A helix-borne arginine, met by aromatic and acidic side chains of the starting nanobody (VHH), was the most distinctive residue of the binding site on the KH-like domain of the GTPase Der from Solidesulfovibrio magneticus. All structures and changes in binding described here came from prediction, not measurement.

Target sequence: IRIGTGELNRAMRASLDKHQPPLVNGRRAKFYYLTQAADAPPTFVFFVSDTERVRDSYIKYLENSLRKLFGIATAPVKVVCRASH

Starting nanobody: QVQLVESVGGLVQPGDSLRLSCAASGPTFSIKIMAWFRQVPGKEREFVSHIYSDGDTYYADSVEGRFTISRDSAKRTVYLQMNTLAPEDTAAYYCAALTSEILGVIDPDDVDSWGQGTLVTVSS

Predicted complex (target, then binder):
């Protein structure tokens, strides 16, 4: 499956609004945008303010959101966060 | 530098409606999000609503269903239609612009440009 950057970002806005990143050391990671970097397996890269504030449980939430929104039931999905300065 | 100018606010009665506008000038093509915040004296600025450049909108729980953010992209103007106003809506309203997208709710620290603010008073 291949999903365009515009469609990805529109769909994921609601997921981050519904369940914001948790506070880590008094601040939340800010999520700027995402892209699909690969399609076998589908790999999604989120650009964030600080990767240290992104917990594994939140990455799982993002993965589950992507699966739900785009119908990826059981295939492997990779979610990677990268700092954007 | 993006410049933001809000319309004149006003004094209204409970239940009334009021529409604010905010005109952007300067390098407006760089704007990714326009937003409204409000501030009651003695409190921090609080998020009211924002709109992405593609038209998606988000609202604070306290105003959802009563307030509507919209824009006129030809004139680089954002609007806030405020319906069913109550005394607790009394505040200085600030227009805000961000030159980076942020997924989800934005904080005052994320804002790149602020308007000067305009007072809305809902009589009690």
């Amino acid at each position: 499956i291949r999903i365009g950057t515009g469609e990805l970002n529109r769909a994921m806005r609601a997921s981050l609004d519904k369940h914001q990143p948790p506070l880590v050391n008094g601040r939340r990671a800010k999520f700027y945008y995402l892209t699909q970097a690969a399609d076998a397996p589908p790999t999604f890269v989120f650009f964030v303010s600080d990767t240290e504030r992104v917990r594994d449980s939140y990455i799982k939430y993002l993965e589950n959101s992507l699966r739900k929104l785009f119908g990826i039931a059981t295939a492997p999905v990779k979610v990677v966060c990268r700092a954007s300065h | 530098q993006v410049q933001l100018v809000e319309s004149v606010g006003g004094l209204v009665q409970p239940g009334d409606s009021l529409r604010l506008s905010c005109a952007a000038s300067g390098p407006t093509f760089s704007i990714k999000i326009m937003a409204w915040f409000r501030q009651v004296p003695g409190k921090e600025r609080e998020f009211v609503s924002h709109i992405y450049s593609d038209g998606d909108t988000y609202y604070a729980d306290s105003v959802e269903g009563r307030f509507t953010i919209s824009r006129d992209s030809a004139k680089r103007t954002v609007y806030l239609q405020m319906n069913t106003l109550a005394p607790e809506d009394t505040a200085a309203y600030y227009c805000a612009a961000l030159t980076s997208e942020i997924l989800g709710v934005i904080d005052p620290d994320d804002v790149d440009s602020w308007g000067q603010g305009t007072l809305v008073t809902v009589s009690s």

Residues were numbered sequentially along each chain, without an antibody numbering scheme. The arginine, target Arg13, shared its helical face with Leu16 and Asp17, and the site extended over loop residues Gln20, Lys30 and Phe31 to a strand carrying Tyr32 and Tyr33. The binder's CDR2 faced the helix, while its CDR3 spanned helix, loop and strand.

## Mutant 1: positions 58 and 105

The first mutant combined tyrosine 58 to phenylalanine in CDR2 with valine 105 to glutamine in CDR3. Tyr58 had rested against target Arg13 and Asp17, and Val105 against target Gln20. The pair was predicted to boost binding and was carried forward.

Phe58 kept both contacts and added target Ala14, while Gln105 hydrogen-bonded to Gln20. Binder Asp56 lost its salt bridge to target Arg10. A less polar ring may have suited the alanine, and an amide the neighbouring glutamine, but neither substitution could be credited alone.

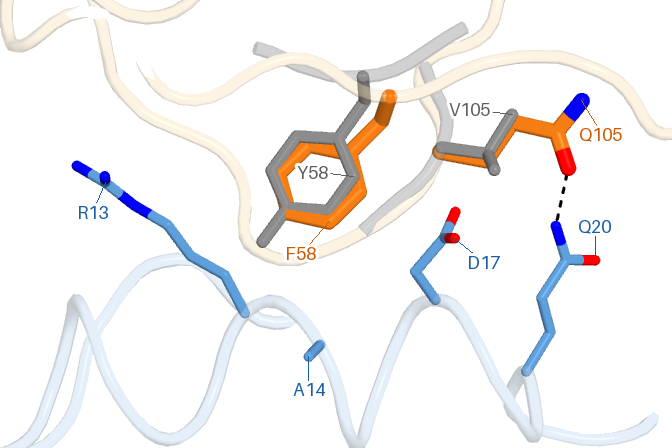
Tyrosine 58 to phenylalanine and valine 105 to glutamine near target Arg13, Ala14, Asp17 and Gln20, with old side chains gray, new ones orange and target residues blue. Each close-up shows one of several predicted models, with close polar atoms joined by dashes; the text goes by what most predictions agree on, which may be fewer bonds.

## Mutant 2: position 103

Leucine 103 to isoleucine altered a CDR3 residue that nestled among target Leu16, Phe31, Tyr32 and Tyr33 and made a main-chain hydrogen bond with Phe31. The mutant came out far behind the best design so far in the prediction, and no reliable binding geometry emerged. Isoleucine branches at the beta carbon, next to the backbone, which may have hindered its reach into this hydrophobic patch.

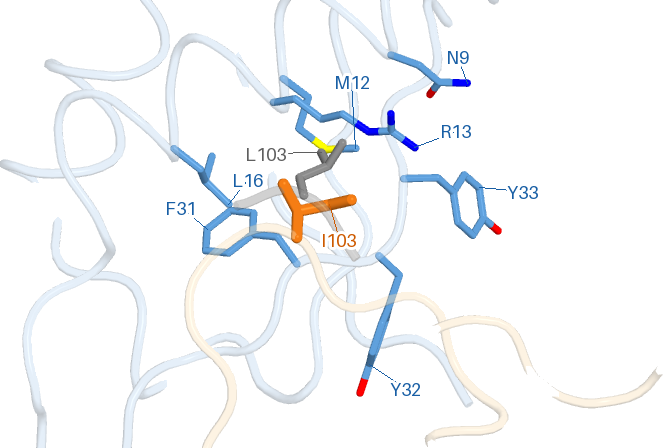
Leucine 103 to isoleucine among target Arg13, Leu16, Phe31, Tyr32 and Tyr33.

## Mutant 3: position 102

Binder Ile102 lay against the ring of target Tyr32. Changing isoleucine 102 to asparagine was predicted to diminish binding sharply and left the complex uncertain. A small polar amide was probably a poor replacement for a branched hydrocarbon beside that ring.

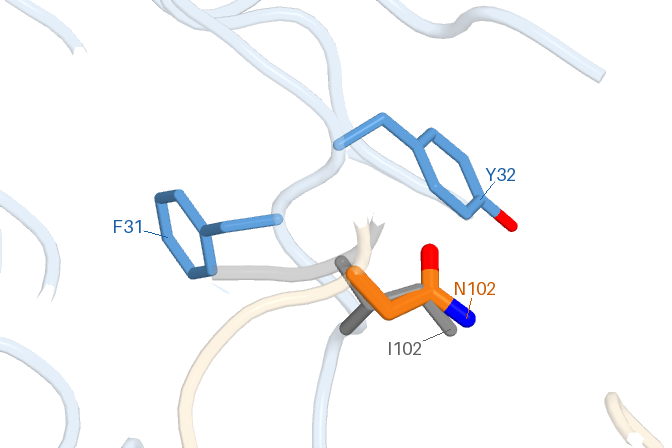
Isoleucine 102 to asparagine, overlaid on the earlier design's pose, beside target Phe31 and Tyr32.

## Mutant 4: position 110

Aspartate 110 to glutamate lengthened a CDR3 side chain that formed a salt bridge with target Lys30. Predicted binding was greatly diminished, and the nanobody could not be placed with confidence. Since the charge was preserved, the exact position of the carboxylate appeared to matter.

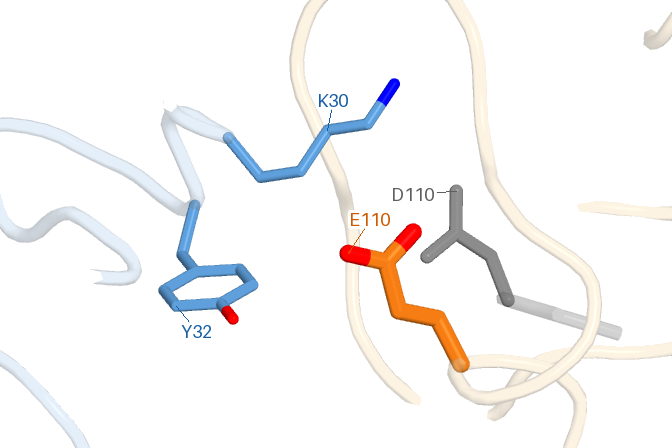
Aspartate 110 to glutamate near target Lys30 and Tyr32.

## Mutant 5: position 110

Aspartate 110 to glutamine replaced the same partner of target Lys30 with a neutral amide. This mutant also fell far behind in the prediction, without a dependable bound structure. Glutamine cannot form a salt bridge, but it also shares glutamate's extra length, so the lost charge need not have been the whole cause.

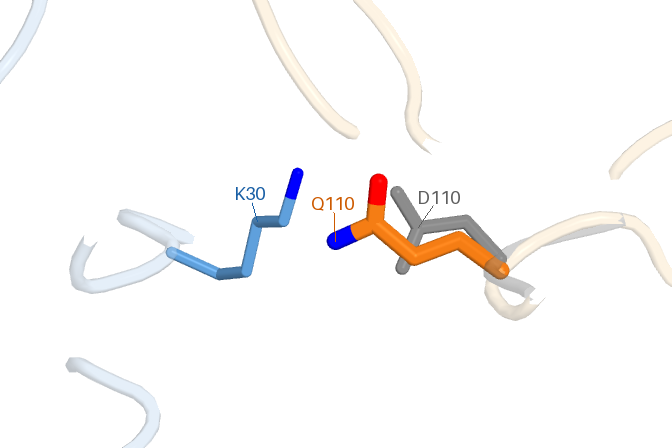
Aspartate 110 to glutamine, overlaid on the earlier design's pose, next to target Lys30.

## Mutant 6: positions 103 and 107

Leucine 103 to isoleucine was paired with aspartate 107 to glycine. Leu103 had occupied the patch around target Leu16 and Phe31, and Asp107 had leaned on target Lys30 and formed a salt bridge with it. Together they were predicted to diminish binding severely, and no credible complex resulted. Ile103 alone had already caused a large loss, so the cost of removing Asp107 remained unknown.

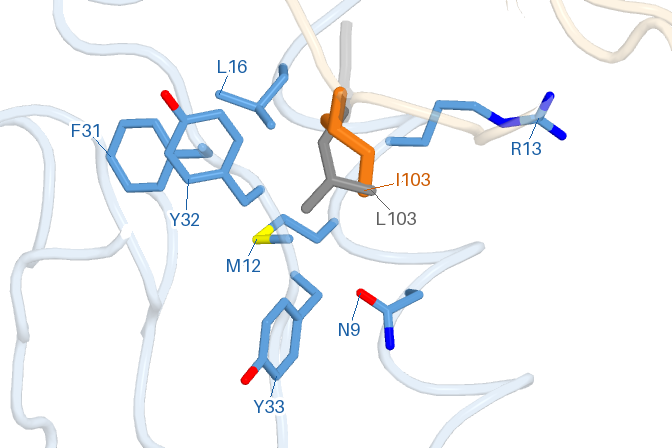
The leucine 103 to isoleucine substitution of this pair, with target Leu16, Phe31, Tyr32 and Tyr33.

## Mutant 7: position 52

Tyrosine 52 to isoleucine removed a CDR2 ring that lay against target Arg13. In the prediction it came out far behind, with its placement unresolved. An aromatic face can support an arginine through stacking and cation–π attraction, which an aliphatic side chain probably could not replace.

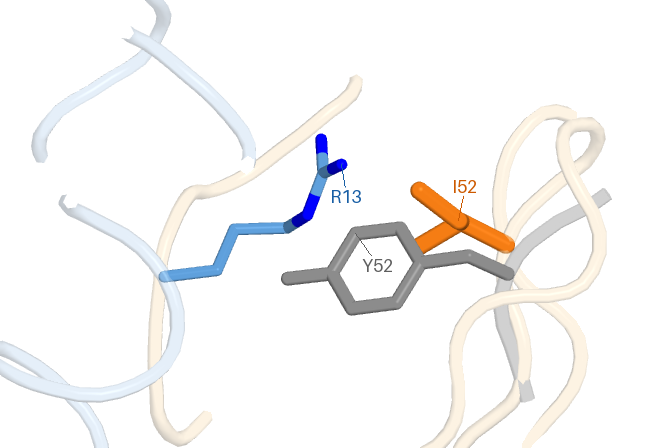
Tyrosine 52 to isoleucine beside target Arg13.

## Mutant 8: position 103

Leucine 103 to phenylalanine put a ring in place of the side chain touching target Leu16, Phe31, Tyr32 and Tyr33. Predicted binding was essentially unchanged, and the best design so far kept its leucine.

Phe103 retained these contacts and the main-chain bond to Phe31, and also reached target Arg13. Binder Tyr52 and the Gly104 backbone gained hydrogen bonds to target Asp17, and binder Ile102 met target Lys30. However, binder Phe58 withdrew from Arg13 and Ala14, and binder Gln105 lost its hydrogen bond to Gln20. The patch seemed to accept a larger residue without beta branching, with gains and losses roughly cancelling.

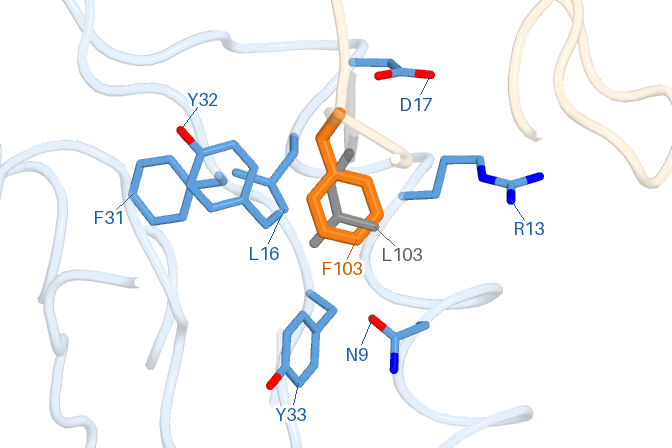
Leucine 103 to phenylalanine among target Arg13, Leu16, Phe31, Tyr32 and Tyr33.

## Mutant 9: position 105

Binder Gln105 touched target Gln20 and hydrogen-bonded to it. Glutamine 105 to isoleucine was predicted to diminish binding by a wide margin. Ile105 still touched Gln20 but lacked the hydrogen bond. A polar, flexible residue may have suited this spot better, although the bond alone was an incomplete explanation, since mutant 8 had lost it at no net cost.

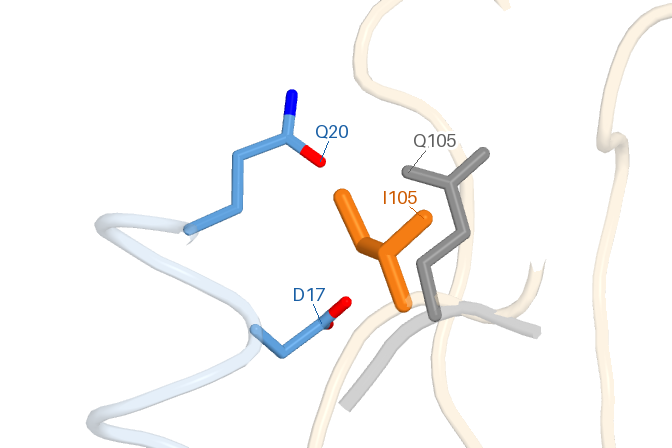
Glutamine 105 to isoleucine near target Asp17 and Gln20.

## Mutant 10: position 104

Glycine 104 to proline changed a CDR3 residue that only grazed target Arg13, Leu16 and Asp17. The mutant finished far behind in the prediction and had no trustworthy bound arrangement. Proline restricts the backbone and lacks an amide hydrogen, either of which could have disturbed the loop beside binder Leu103.

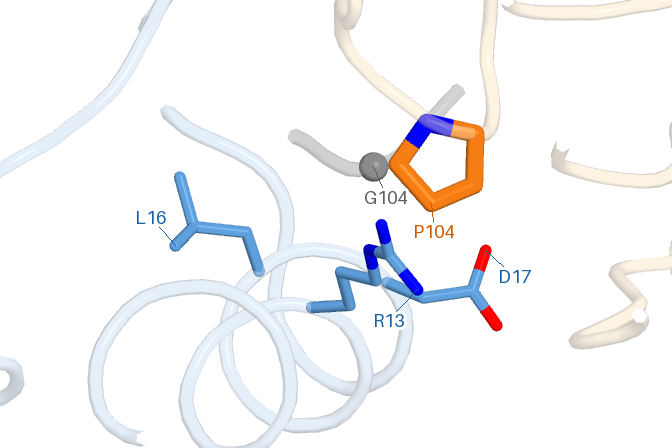
Glycine 104 to proline, overlaid on the earlier design's pose, near target Arg13, Leu16 and Asp17.

## Mutant 11: positions 102 and 110

Isoleucine 102 to leucine and aspartate 110 to glycine altered the binder's contact with target Tyr32 and its salt bridge to target Lys30, respectively. A steep drop in binding was predicted, and the docking was uncertain. Losing Asp110 was a plausible cause, given mutants 4 and 5, but Leu102 was not tested separately.

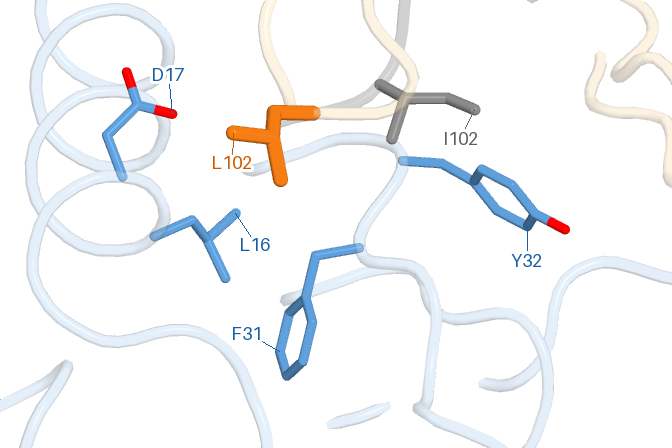
The isoleucine 102 to leucine substitution of this pair, with target Leu16, Asp17, Phe31 and Tyr32.

## Mutant 12: positions 52 and 58

Tyrosine 52 to threonine was combined with phenylalanine 58 to tyrosine, a return to the starting residue. Both old rings had touched target Arg13, and Phe58 had also met target Ala14 and Asp17. The combination came out far behind in the prediction and gave no convincing complex. Loss of the ring at position 52 was the likelier cause, as in mutant 7, though the two effects could not be separated.

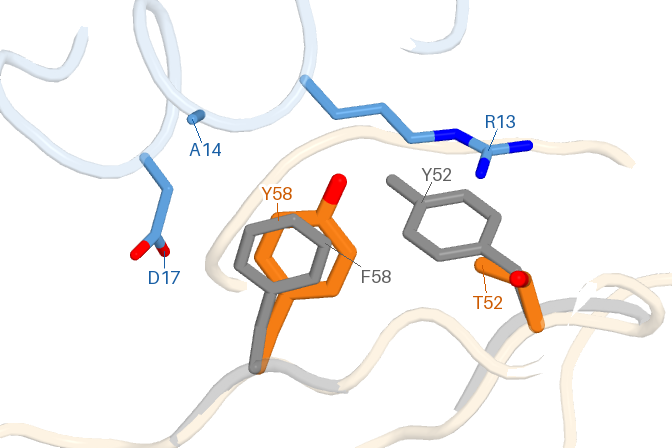
Tyrosine 52 to threonine and phenylalanine 58 to tyrosine, overlaid on the earlier design's pose, with target Arg13, Ala14 and Asp17.

## Mutant 13: position 103

Leucine 103 to methionine offered an unbranched chain to the patch of target Leu16, Phe31, Tyr32 and Tyr33. It came out about level with the best design so far in the prediction and was not kept.

Met103 touched target Arg13, Leu16 and Phe31 and preserved the main-chain bond, but gave up the tyrosines. The surrounding contacts shifted just as they had with phenylalanine. This supported the inference that the position tolerated varied hydrophobic shapes, provided they did not branch at the beta carbon.

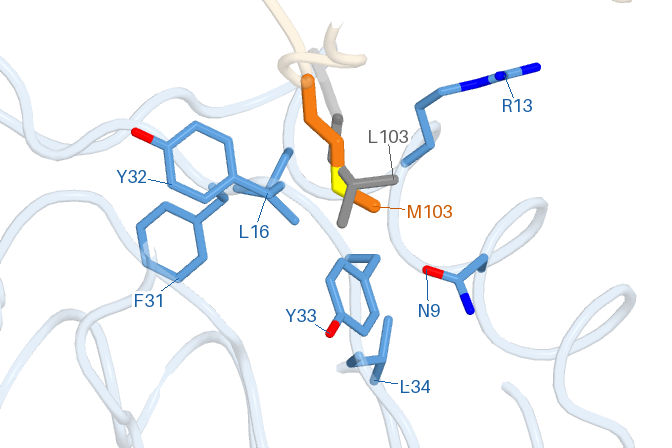
Leucine 103 to methionine among target Arg13, Leu16, Phe31, Tyr32 and Tyr33.

## Mutant 14: position 57

Threonine 57 to isoleucine changed a CDR2 residue with no persistent contact to the target. The substitution was predicted to boost binding and joined the best design so far. Ile57 made no lasting contact either, and binder Gln105 lost its hydrogen bond to target Gln20. The contacts did not explain the gain, though an indirect effect on CDR2 shape was possible.

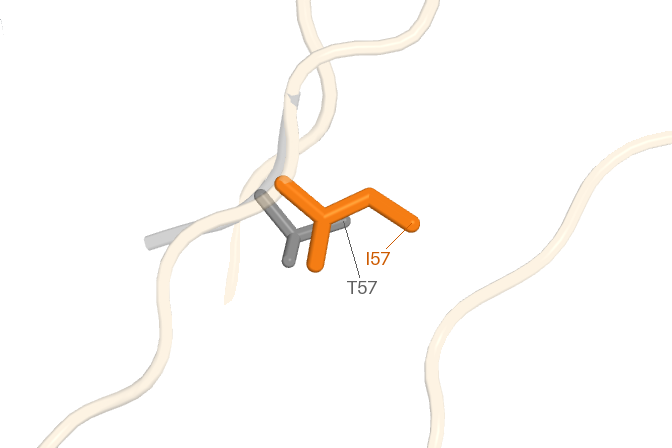
Threonine 57 to isoleucine, with no target residue near enough to be drawn.

## Mutant 15: position 103

Leucine 103 to isoleucine was introduced into the Ile57 design, where the leucine touched target Asn9 and Arg13 as well as Leu16, Phe31, Tyr32 and Tyr33. It was again predicted to diminish binding drastically, leaving no reliable model of the complex. The apparent intolerance of beta branching thus persisted in the new background.

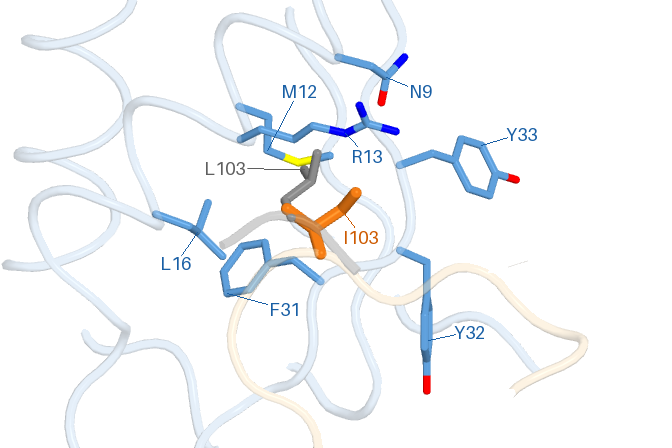
Leucine 103 to isoleucine among target Asn9, Arg13, Leu16, Phe31, Tyr32 and Tyr33.

## Mutant 16: position 104

Glycine 104 to serine added a small polar side chain where the binder had only brushed target Arg13, Leu16 and Asp17. The mutant came out ahead in the prediction and became the best design so far.

Ser104 lay against target Pro21 and Phe31, hydrogen-bonding to the Phe31 backbone through both its main chain and its hydroxyl. Binder Leu103 gained contact with target Met12 and a main-chain bond with target Tyr32, while binder Ile102 reached target Lys30. Serine, which unlike proline can donate hydrogen bonds, probably helped fasten CDR3 along the entry to the target strand.

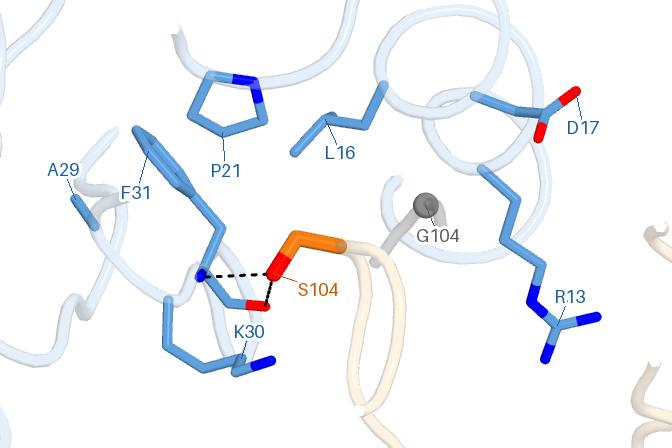
Glycine 104 to serine near target Arg13, Leu16, Asp17, Pro21, Lys30 and Phe31.

## Mutant 17: position 52

Tyrosine 52 to isoleucine was made in the Ser104 design, in which the ring still rested on target Arg13. Predicted binding was heavily diminished, and the binder's position became uncertain. The added CDR3 contacts apparently could not compensate for the missing ring.

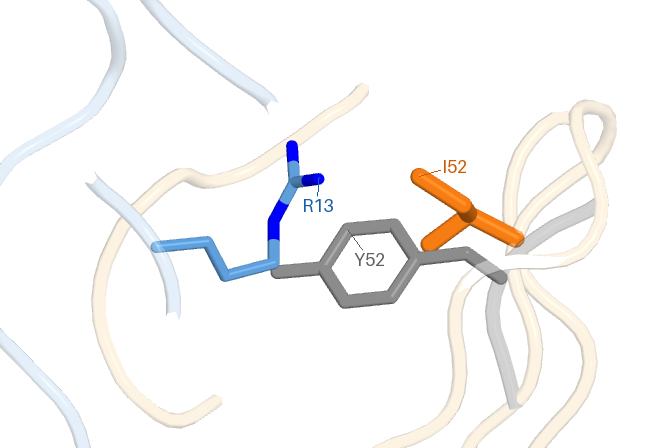
Tyrosine 52 to isoleucine next to target Arg13.

## The final design

The best design overall was mutant 16, carrying threonine 57 to isoleucine, tyrosine 58 to phenylalanine, glycine 104 to serine and valine 105 to glutamine. It came out far ahead of the starting nanobody in the prediction, with a confidently modelled interface.

Final sequence: QVQLVESVGGLVQPGDSLRLSCAASGPTFSIKIMAWFRQVPGKEREFVSHIYSDGDIFYADSVEGRFTISRDSAKRTVYLQMNTLAPEDTAAYYCAALTSEILSQIDPDDVDSWGQGTLVTVSS

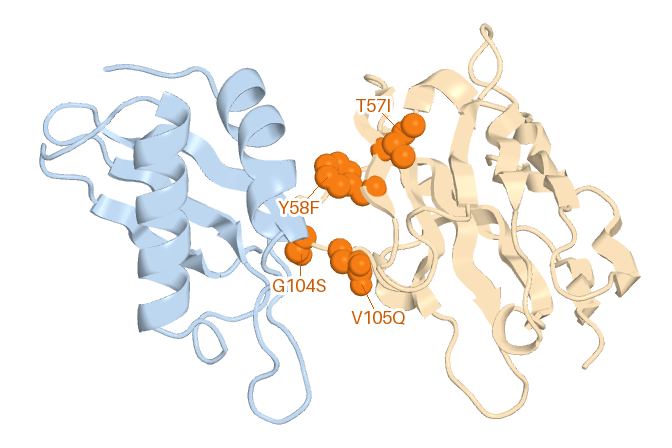
The whole final complex, with the target pale blue, the binder pale orange and the side chains that differ from the start as orange spheres.

## What the predictions favored

At target Arg13, the predictions favored keeping binder Tyr52, flanked by Phe58 and by salt bridges from Asp54, Asp56 and Glu101, although those acids were never varied. At target Lys30 they favored aspartate at binder position 110, with the Asp107 salt bridge alongside.

The hydrophobic patch around target Leu16 and Phe31 called for a sizeable nonpolar residue at binder position 103, where leucine, phenylalanine and methionine performed similarly. Beside it, the favored binder residues were isoleucine at 102, a hydrogen-bonding serine at 104 and glutamine at 105, facing target Gln20. Binder Ile57 helped without steadily touching the target.

In the binder, the predictions argued against removing the ring at 52, placing asparagine at 102, branching at the beta carbon at 103, introducing proline at 104 or isoleucine at 105, and replacing Asp110, even with glutamate.